Designing a minibinder against a calcineurin-like phosphoesterase domain

How does a small protein grip a site that mixes exposed backbone, greasy side chains and charged loops? Each polar group it buries gives up water and needs a new partner, while the hydrophobic surfaces ask for a matching shape. That was the problem posed by this calcineurin-like phosphoesterase domain-containing protein from Deltaproteobacteria bacterium CG11_big_fil_rev_8_21_14_0_20_45_16. All structures were modelled, and every verdict on binding was a prediction drawn from the modelled interface, not a measurement.

The target sequence: MADRRWKSVVGDDDTVYYLGDFALANRAVEVFGPRLNGQKYLIMGNHDTCHPRHKKRALLGREIYEAAGFQMFELARTLEIGGQQVLLNHMPYLSEEPSPDGYQPKFKELRSKAEGRWLLHGHIHEKWKIKNRMVNVGVDVWDFYPVPMTEIEKILLQS

The starting 79-residue binder: RIVLIAHGGGLRLYTVQPSPRDEYLDDAQELGVDIDPEVQRLIDELVEAVYNDEPQEKIVRLVNEIYDLMEELVRRARQ

In silico complex, binder last:
């Protein structure tokens, strides 16, 4: 599914920012990673085996993701989009509103603080598409297609 | 041209409908049950089926088998 939709819209000269999770298992990375077009950059998700949270397993994970054509940069990254510095992180921002029972989301240490910048993220599947200067670029809310930068630019202009 | 994509993990990358069972994946990775040899064998079978464009009902069956096994292994590890 993602392989076919990726190939249908991503050419060999395109640049892809994958905000994780690409795969649960190293085998899937080995088989599907090399088949995906473009210059592939990975902002690691919490399930990607290359993620530092997996400790010793991450060493092998990084080798496998790299061999599959991913450049793995960081857990968060900033890009200039539409004249603004936009944050990329697999995780949404920390919630600014406390839950009624004091619950805090998992992986607080992986989340960036909201400081007025727009954030592009994944992780939450279909819970929202746009919320509080966050854009979910997860396939679940984009009909299982990658999101063109032009779509992000439109969203930023409307704000 | 630049494009962006993300996923929240799980086996739904293989065209399986969204499943609430994906929430066990954090626990499975923390407990190491995802590297159990039988879990890995089923994952290999799933990857091969997806690579070969096998029927969706087989892919769904394999996904469910993997979840069934991982959930059982998580339960055992927590005893």
């Amino acid at each position: 599914m993602a392989d076919r939709r990726w190939k249908s819209v991503v050419g060999d000269d395109d640049t892809v920012y994958y905000l994780g999770d690409f795969a649960l298992a190293n085998r899937a990375v080995e088989v599907f990673g090399p088949r995906l077009n473009g210059q592939k950059y990975l902002i690691m998700g919490n399930h990607d085996t290359c993620h530092p949270r997996h400790k010793k397993r991450a060493l092998l994970g990084r080798e496998i993701y790299e061999a599959a054509g991913f450049q793995m940069f960081e857990l968060a990254r900033t890009l200039e989009i539409g004249g603004q510095q936009v944050l990329l992180n697999h995780m949404p921002y920390l919630s600014e509103e406390p839950s009624p029972d004091g619950y805090q989301p998992k992986f607080k240490e992986l989340r960036s603080k909201a400081e007025g910048r727009w954030l592009l993220h994944g992780h939450i599947h279909e819970k929202w598409k746009i919320k509080n200067r966050m854009v979910n670029v997860g396939v679940d809310v984009w009909d299982f297609y990658p999101v063109p930068m032009t779509e992000i630019e439109k969203i930023l202009l409307q704000s | 041209r630049i494009v962006l994509i993300a996923h929240g993990g799980g086996l739904r990358l293989y065209t399986v409908q969204p499943s609430p069972r994906d929430e066990y994946l954090d626990d499975a990775q923390e407990l190491g049950v995802d590297i159990d040899p039988e879990v890995q064998r089923l994952i290999d079978e799933l990857v091969e089926a997806v690579y070969n464009d096998e029927p969706q009902e087989k892919i769904v069956r394999l996904v469910n088998e993997i979840y069934d096994l991982m959930e059982e292994l998580v339960r055992r590890a927590r005893q």

The binder's first strand lay between target strands, followed by a loop and two contacting helices. Each mutant of the binder was built on the running best and compared with it.

1. The mutant p.Val3Glu+p.Asp26Leu gave a predicted loss. Val3, in the first strand, had nestled against target Val16 and Pro146 to Pro148. With glutamate, the binder shifted and this position lost its backbone bonds to target Thr15 and Tyr17. In the first helix, Leu26 surrendered aspartate's bonds to target Asn46, His47 and Lys106. Both sites had plausibly received the opposite of the chemistry they suited.

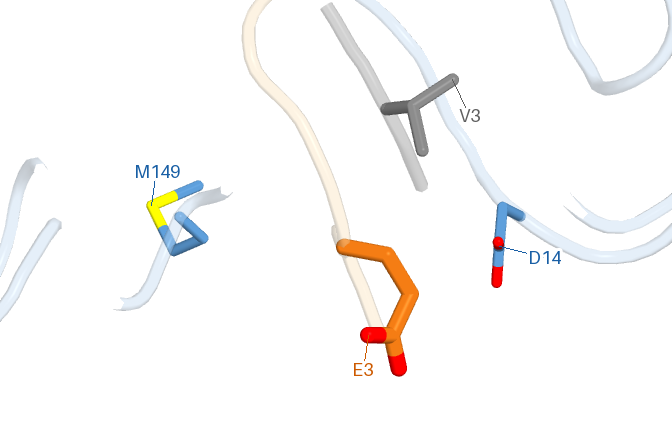
Binder p.Val3Glu near target Asp14 and Met149, the old binder overlaid on the new pose, with the old side chain gray, the new one orange and target residues blue. Dashes in these pictures mark polar contacts in a single prediction; a bond that most other predictions lack is treated as absent in the text.

2. With p.Gly8Thr+p.Ile43Met, the prediction was essentially unchanged. Loop residue Thr8 still hydrogen-bonded to target His125 and also touched His123, while position 43, in the second helix, traded target Ala25 for Leu24. Binder Tyr14 and Gln29 lost contacts, perhaps cancelling any benefit.

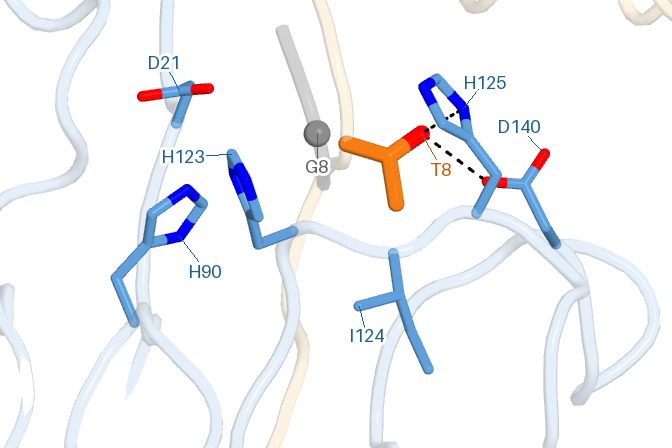
Binder p.Gly8Thr near target His123, His125 and Asp140.

3. A predicted gain followed p.Ile5Arg+p.Tyr14Phe, which became the running best. Strand residue Arg5 retained isoleucine's contacts with target Trp6, Tyr18, Val139 and Pro146, as its long hydrocarbon stem could allow. Loop residue Phe14 met target Phe32 just as tyrosine had. These contacts did not explain the gain.

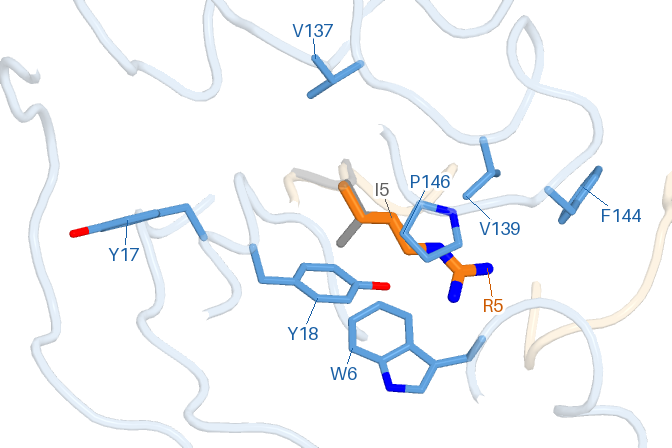
Binder p.Ile5Arg among target Trp6, Tyr18, Val139 and Pro146.

4. Next, p.Leu4Glu+p.Leu25Phe+p.Glu30Met produced a predicted loss. Leu4 had filled a pocket of target Tyr17, Leu88, Leu120, Val137 and Met149. Glutamate abandoned it and the binder moved, probably because burying a charge there was costly. In the first helix, Phe25 kept leucine's partners, while Met30 touched target Arg53 without the former salt bridge.

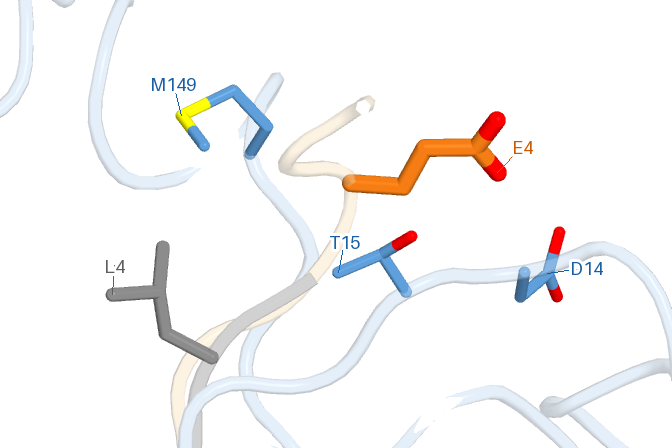
Binder p.Leu4Glu near target Asp14, Thr15 and Met149, with the old binder overlaid on the new pose.

5. The pair p.His7Phe+p.Glu48Asp also came out as a predicted loss. Just beyond the strand, phenylalanine gave up histidine's contact with target Tyr18 and its hydrogen bond to the target Phe22 backbone, which a plain hydrocarbon ring could not make. Asp48, in the second helix, gained a salt bridge to target Arg27, apparently too little compensation.

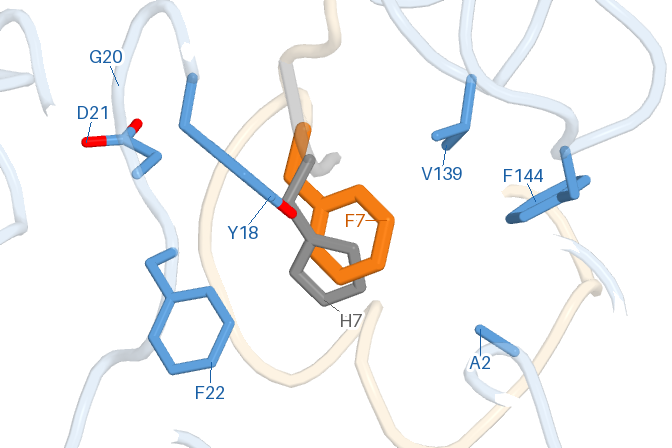
Binder p.His7Phe near target Tyr18, Phe22 and Val139.

6. For p.Arg1Tyr+p.Val16Ile+p.Asp44Glu+p.Val47Ala, the result was a predicted loss. The binder was displaced, and its first residue left a salt bridge with target Asp14 to lie against Tyr18 and Val139. Loop position 16 moved from target Phe144 to Leu24. In the second helix, Glu44 paired with target Arg27, but the smaller Ala47 lost Arg27 and Ala28. Disrupted strand pairing seemed the likeliest cost.

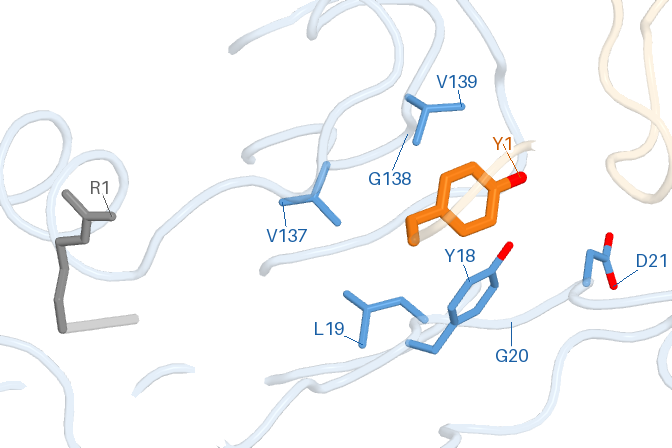
Binder p.Arg1Tyr near target Tyr18, Gly138 and Val139, with the old binder overlaid on the new pose.

7. The combination p.Val3Tyr+p.His7Phe+p.Leu25Phe+p.Gln29Asp brought a predicted gain and became the running best. Tyr3 preserved the strand pairing, reached target Val9, Val10 and Asp14, and hydrogen-bonded to the Val9 backbone, a fitting job for a ring with a polar tip. Phe7 added target His125 and a backbone bond to Asp21, while Phe25 kept only Leu24. In the first helix, Asp29 bonded to target Asn46 and formed a salt bridge with Arg53. Credit could not be divided, and both phenylalanines had appeared in predicted losses.

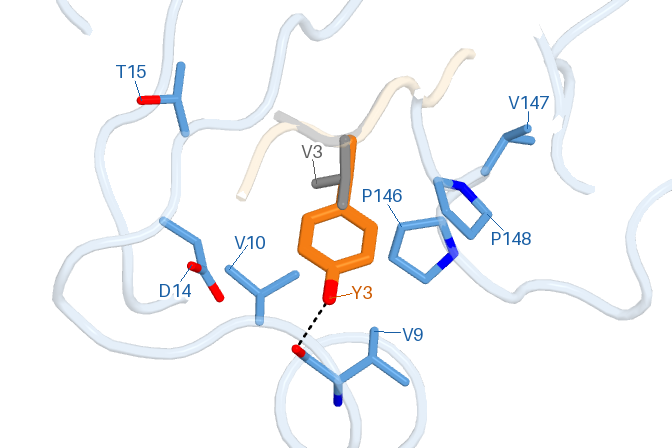
Binder p.Val3Tyr among target Val9, Val10, Asp14 and Pro146 to Pro148.

8. A predicted loss came with p.Arg5Phe+p.Tyr51Ala+p.Glu57Ser. In the running best, Arg5 now hydrogen-bonded to the target Phe144 backbone. Phenylalanine added contact with target Tyr145 and Pro146 but could not supply that bond, a possible cause. Ala51, in the second helix, lost target Val31, and position 57 had no lasting target contact either way.

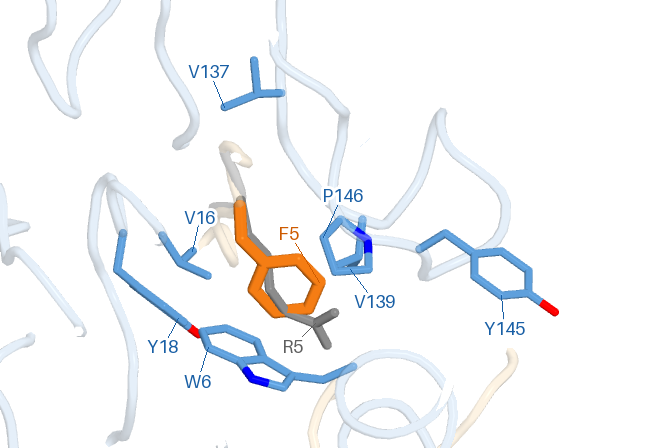
Binder p.Arg5Phe among target Trp6, Tyr18, Tyr145 and Pro146.

9. With p.Arg5Trp+p.Asp26Phe, the predicted loss was large. Trp5 reached target Ala2 but also lacked the Phe144 bond. Phe26 left target Asn46 and His47 for the loop around His125, and binder Glu23 and Asp27 lost their salt bridges to target Lys106. Added aromatic surface seemed a poor exchange for polar pairing.

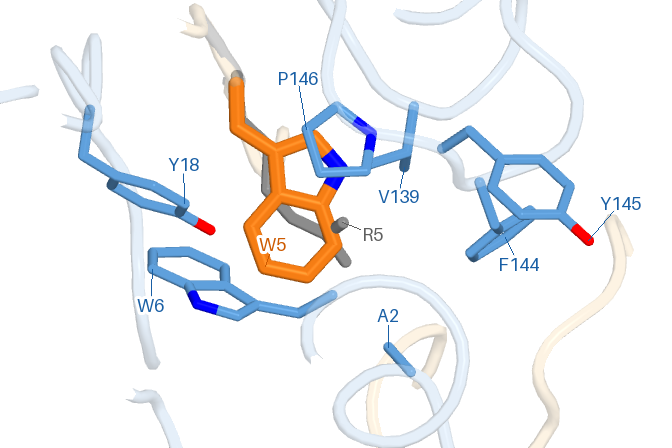
Binder p.Arg5Trp among target Ala2, Trp6, Tyr18 and Pro146.

10. The mutant p.Arg1Phe+p.Ala6Gly+p.Val16Ile+p.Asp26Leu suffered a large predicted loss. Phe1 kept the backbone bonds, but Gly6 removed the strand's methyl group from target Leu19 and Val137. Ile16 lost target Phe144, and Leu26 could not hydrogen-bond to Asn46 and His47. Any of these deficits might have contributed.

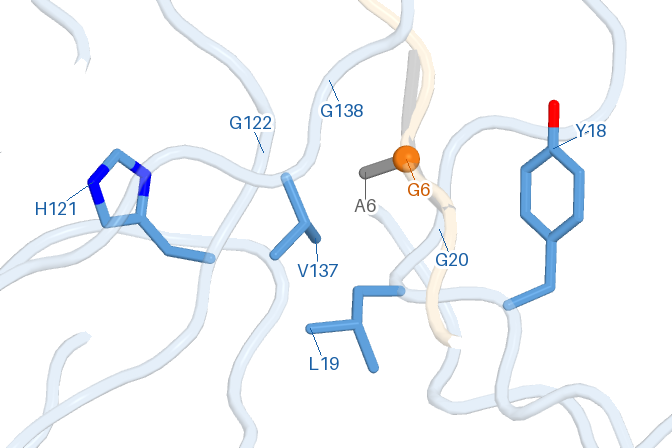
Binder p.Ala6Gly near target Leu19 and Val137.

11. Then p.Arg12Lys+p.Asp27Tyr yielded a large predicted loss. Loop residue Arg12 had rested on target His125 while bridging Glu126 and Asp140, a role suited to its broad, flat head. Lysine held only Glu126. In the first helix, Tyr27 forfeited the salt bridge to target Lys106.

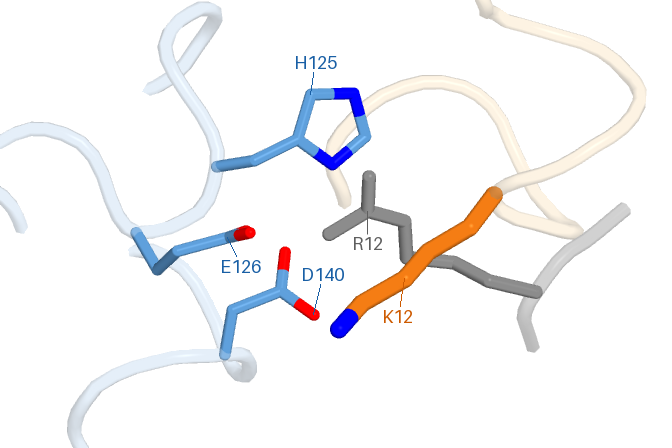
Binder p.Arg12Lys near target His125, Glu126 and Asp140.

12. The outcome of p.Asp26Asn+p.Glu30Phe was a large predicted loss. Although nearly aspartate's shape, Asn26 lost target Asn46, His47 and Phe107, suggesting that charge mattered. Phe30, however, also left target Lys106 and Phe107, so the blame could not be separated.

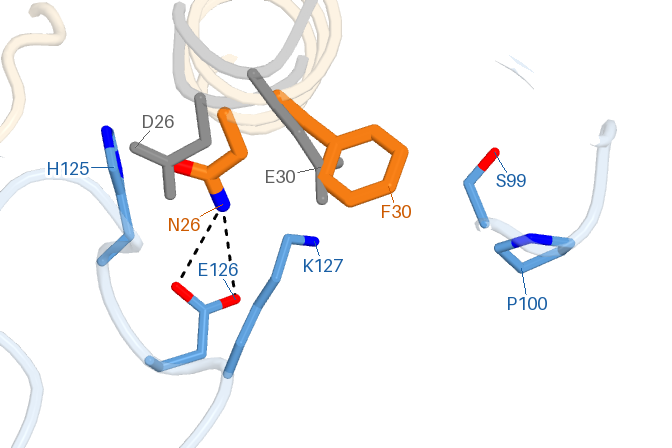
Binder p.Asp26Asn+p.Glu30Phe near target Pro100, His125 and Lys127, with the old binder overlaid on the new pose.

13. For p.Arg12Lys+p.Asp27Ala, a large loss was again predicted. This time lysine held target Asp140 alone, and Ala27 lost Lys106. Since small and large replacements at 27 fared alike, missing salt bridges were a likelier explanation than crowding.

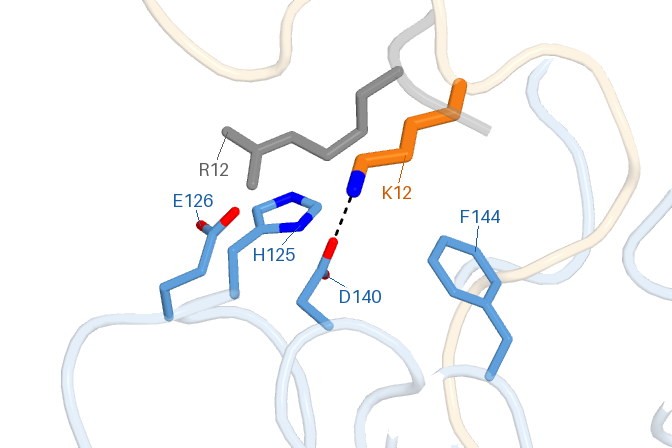
Binder p.Arg12Lys near target His125, Glu126, Asp140 and Phe144.

14. Introducing p.Arg5Val+p.Gly8Arg led to a large predicted loss. The short Val5 lost target Val139 and the Phe144 bond. Arg8 bonded to the target His123 backbone, but binder Arg12 let go of target Glu126, perhaps disturbed by a bulky positive neighbour.

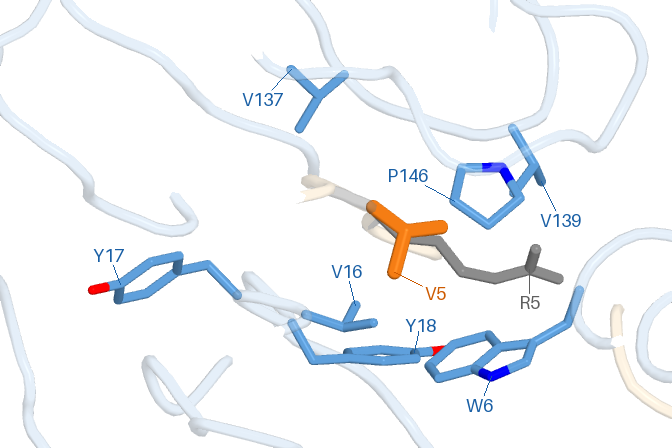
Binder p.Arg5Val among target Trp6, Tyr18 and Pro146.

15. The mutant p.Gly9Tyr+p.Glu30Val+p.Asp44Glu showed a large predicted loss, and could not be placed reliably on the target. Gly9 had bonded through its backbone to target His125, Glu30 had touched Lys106 and Phe107, and Asp44 had touched Arg27. Tyrosine might not have fitted the loop, but without a trustworthy structure that remained speculation.

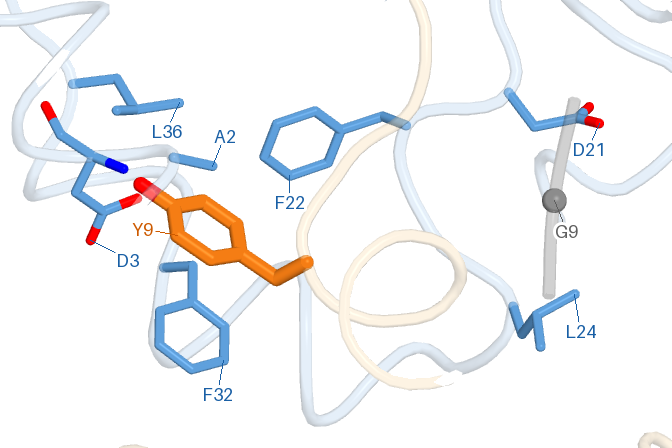
Binder p.Gly9Tyr overlaid on the earlier design's pose, near target Asp21, Phe22 and Leu24.

16. Neither a clear gain nor a clear loss was predicted for p.Leu4Tyr+p.Glu30Met. Tyr4 kept the hydrophobic pocket and also reached target Ile152, while Met30 retained target Lys106 and Phe107. The pocket apparently tolerated a larger uncharged residue, but the running best stayed as it was.

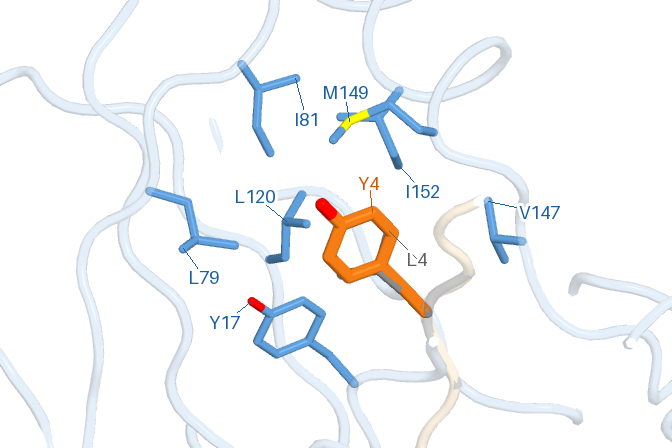
Binder p.Leu4Tyr among target Tyr17, Leu120, Met149 and Ile152.

17. Together, p.Glu48Asp+p.Tyr51Ala delivered a predicted gain and were carried forward. Asp48 maintained the salt bridge that glutamate had by then formed with target Arg27. Ala51 shed contacts but kept target Phe32, and binder Ile35 and Ile43 picked up target Arg57 and Ala25. Smaller side chains may have let the helix settle, although each mutation had earlier been part of a predicted loss.

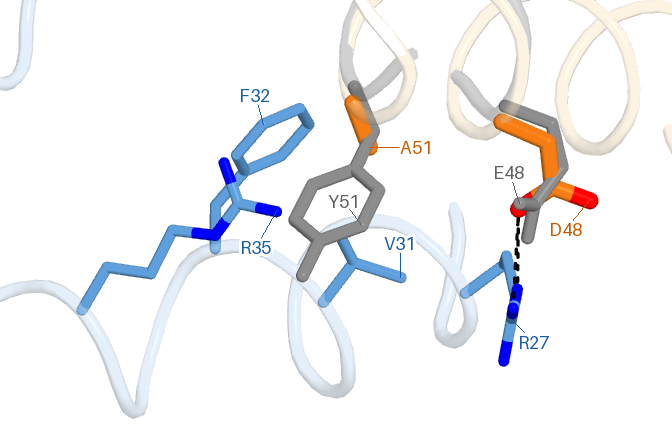
Binder p.Glu48Asp+p.Tyr51Ala near target Arg27, Val31, Phe32 and Arg35.

18. The set p.Val16Arg+p.Asp44Asn+p.Leu69Ala registered a predicted gain and became the running best. Arg16 stayed against target Phe144, despite the nearby like charge of target Arg5. Asn44 still touched target Arg27, and position 69, in the third helix, remained off the interface. Binder Glu23 recovered a salt bridge to target Lys106, but the mutated residues' own contacts offered no clear explanation.

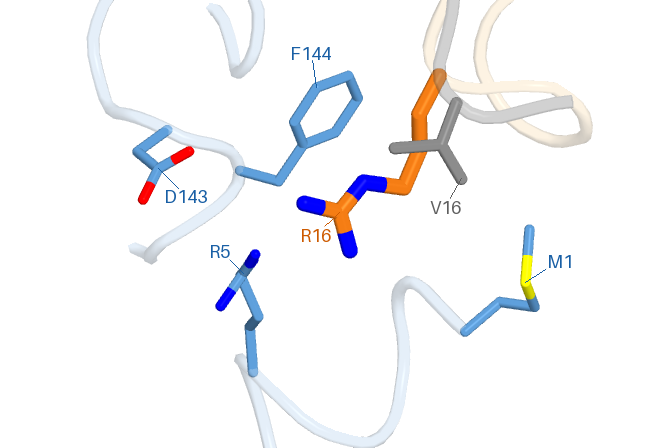
Binder p.Val16Arg near target Arg5, Asp143 and Phe144.

19. A predicted loss resulted from p.Phe7Met+p.Asp26Glu. Met7 kept the backbone bonds but lost the ring's contact with target His125. Glu26 still bonded to target Asn46 and His47, yet left Phe107 and brought its charge close to Asp21. That repulsion suggested that length mattered here as well as charge.

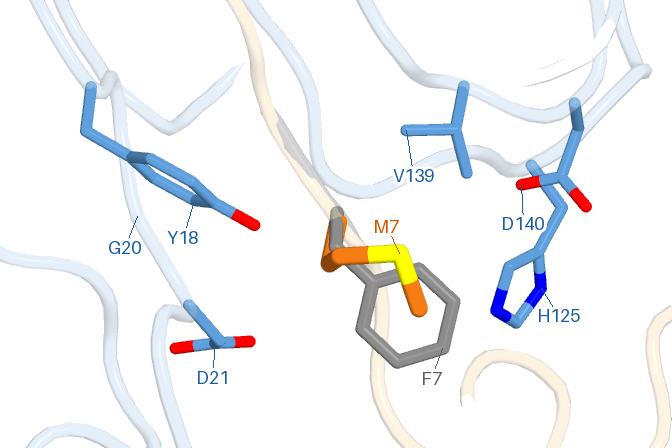
Binder p.Phe7Met near target Asp21, His125 and Val139.

The overall best was mutant 18, which also carried the mutations of mutants 3, 7 and 17. It represented a large predicted gain over the start, with a confidently modelled interface.

Its sequence: RIYLRAFGGGLRLFTRQPSPRDEYFDDADELGVDIDPEVQRLINELVDAVANDEPQEKIVRLVNEIYDAMEELVRRARQ

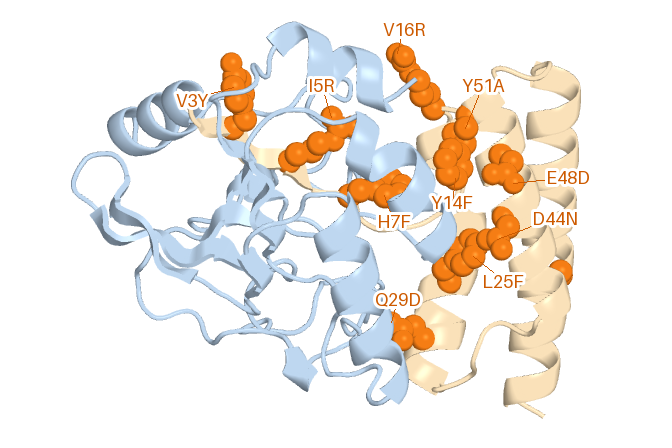
The final complex, with the target pale blue, the binder pale orange and side chains that differ from the start as orange spheres.

What, then, did this target want? The predictions favored an intact first strand paired with the target backbone, carrying tyrosine at binder position 3, an uncharged hydrophobic residue at 4, arginine at 5 and alanine at 6. In the following loop, they favored keeping Phe7, Gly9 and Arg12, the last spanning target Glu126 and Asp140. The first helix did best with aspartates at 26, 27 and 29, facing target Asn46, His47, Arg53 and Lys106. The second presented small hydrophobic residues at 47, 50 and 51 to target Phe32, and an acid at 48 to Arg27.

The predictions argued against glutamate at binder position 3 or 4, against losing the hydrogen bond of binder Arg5, and against replacing binder Asp26, Asp27 or Arg12, even where the substitution looked conservative. Because every mutant combined mutations, these preferences remained inferences.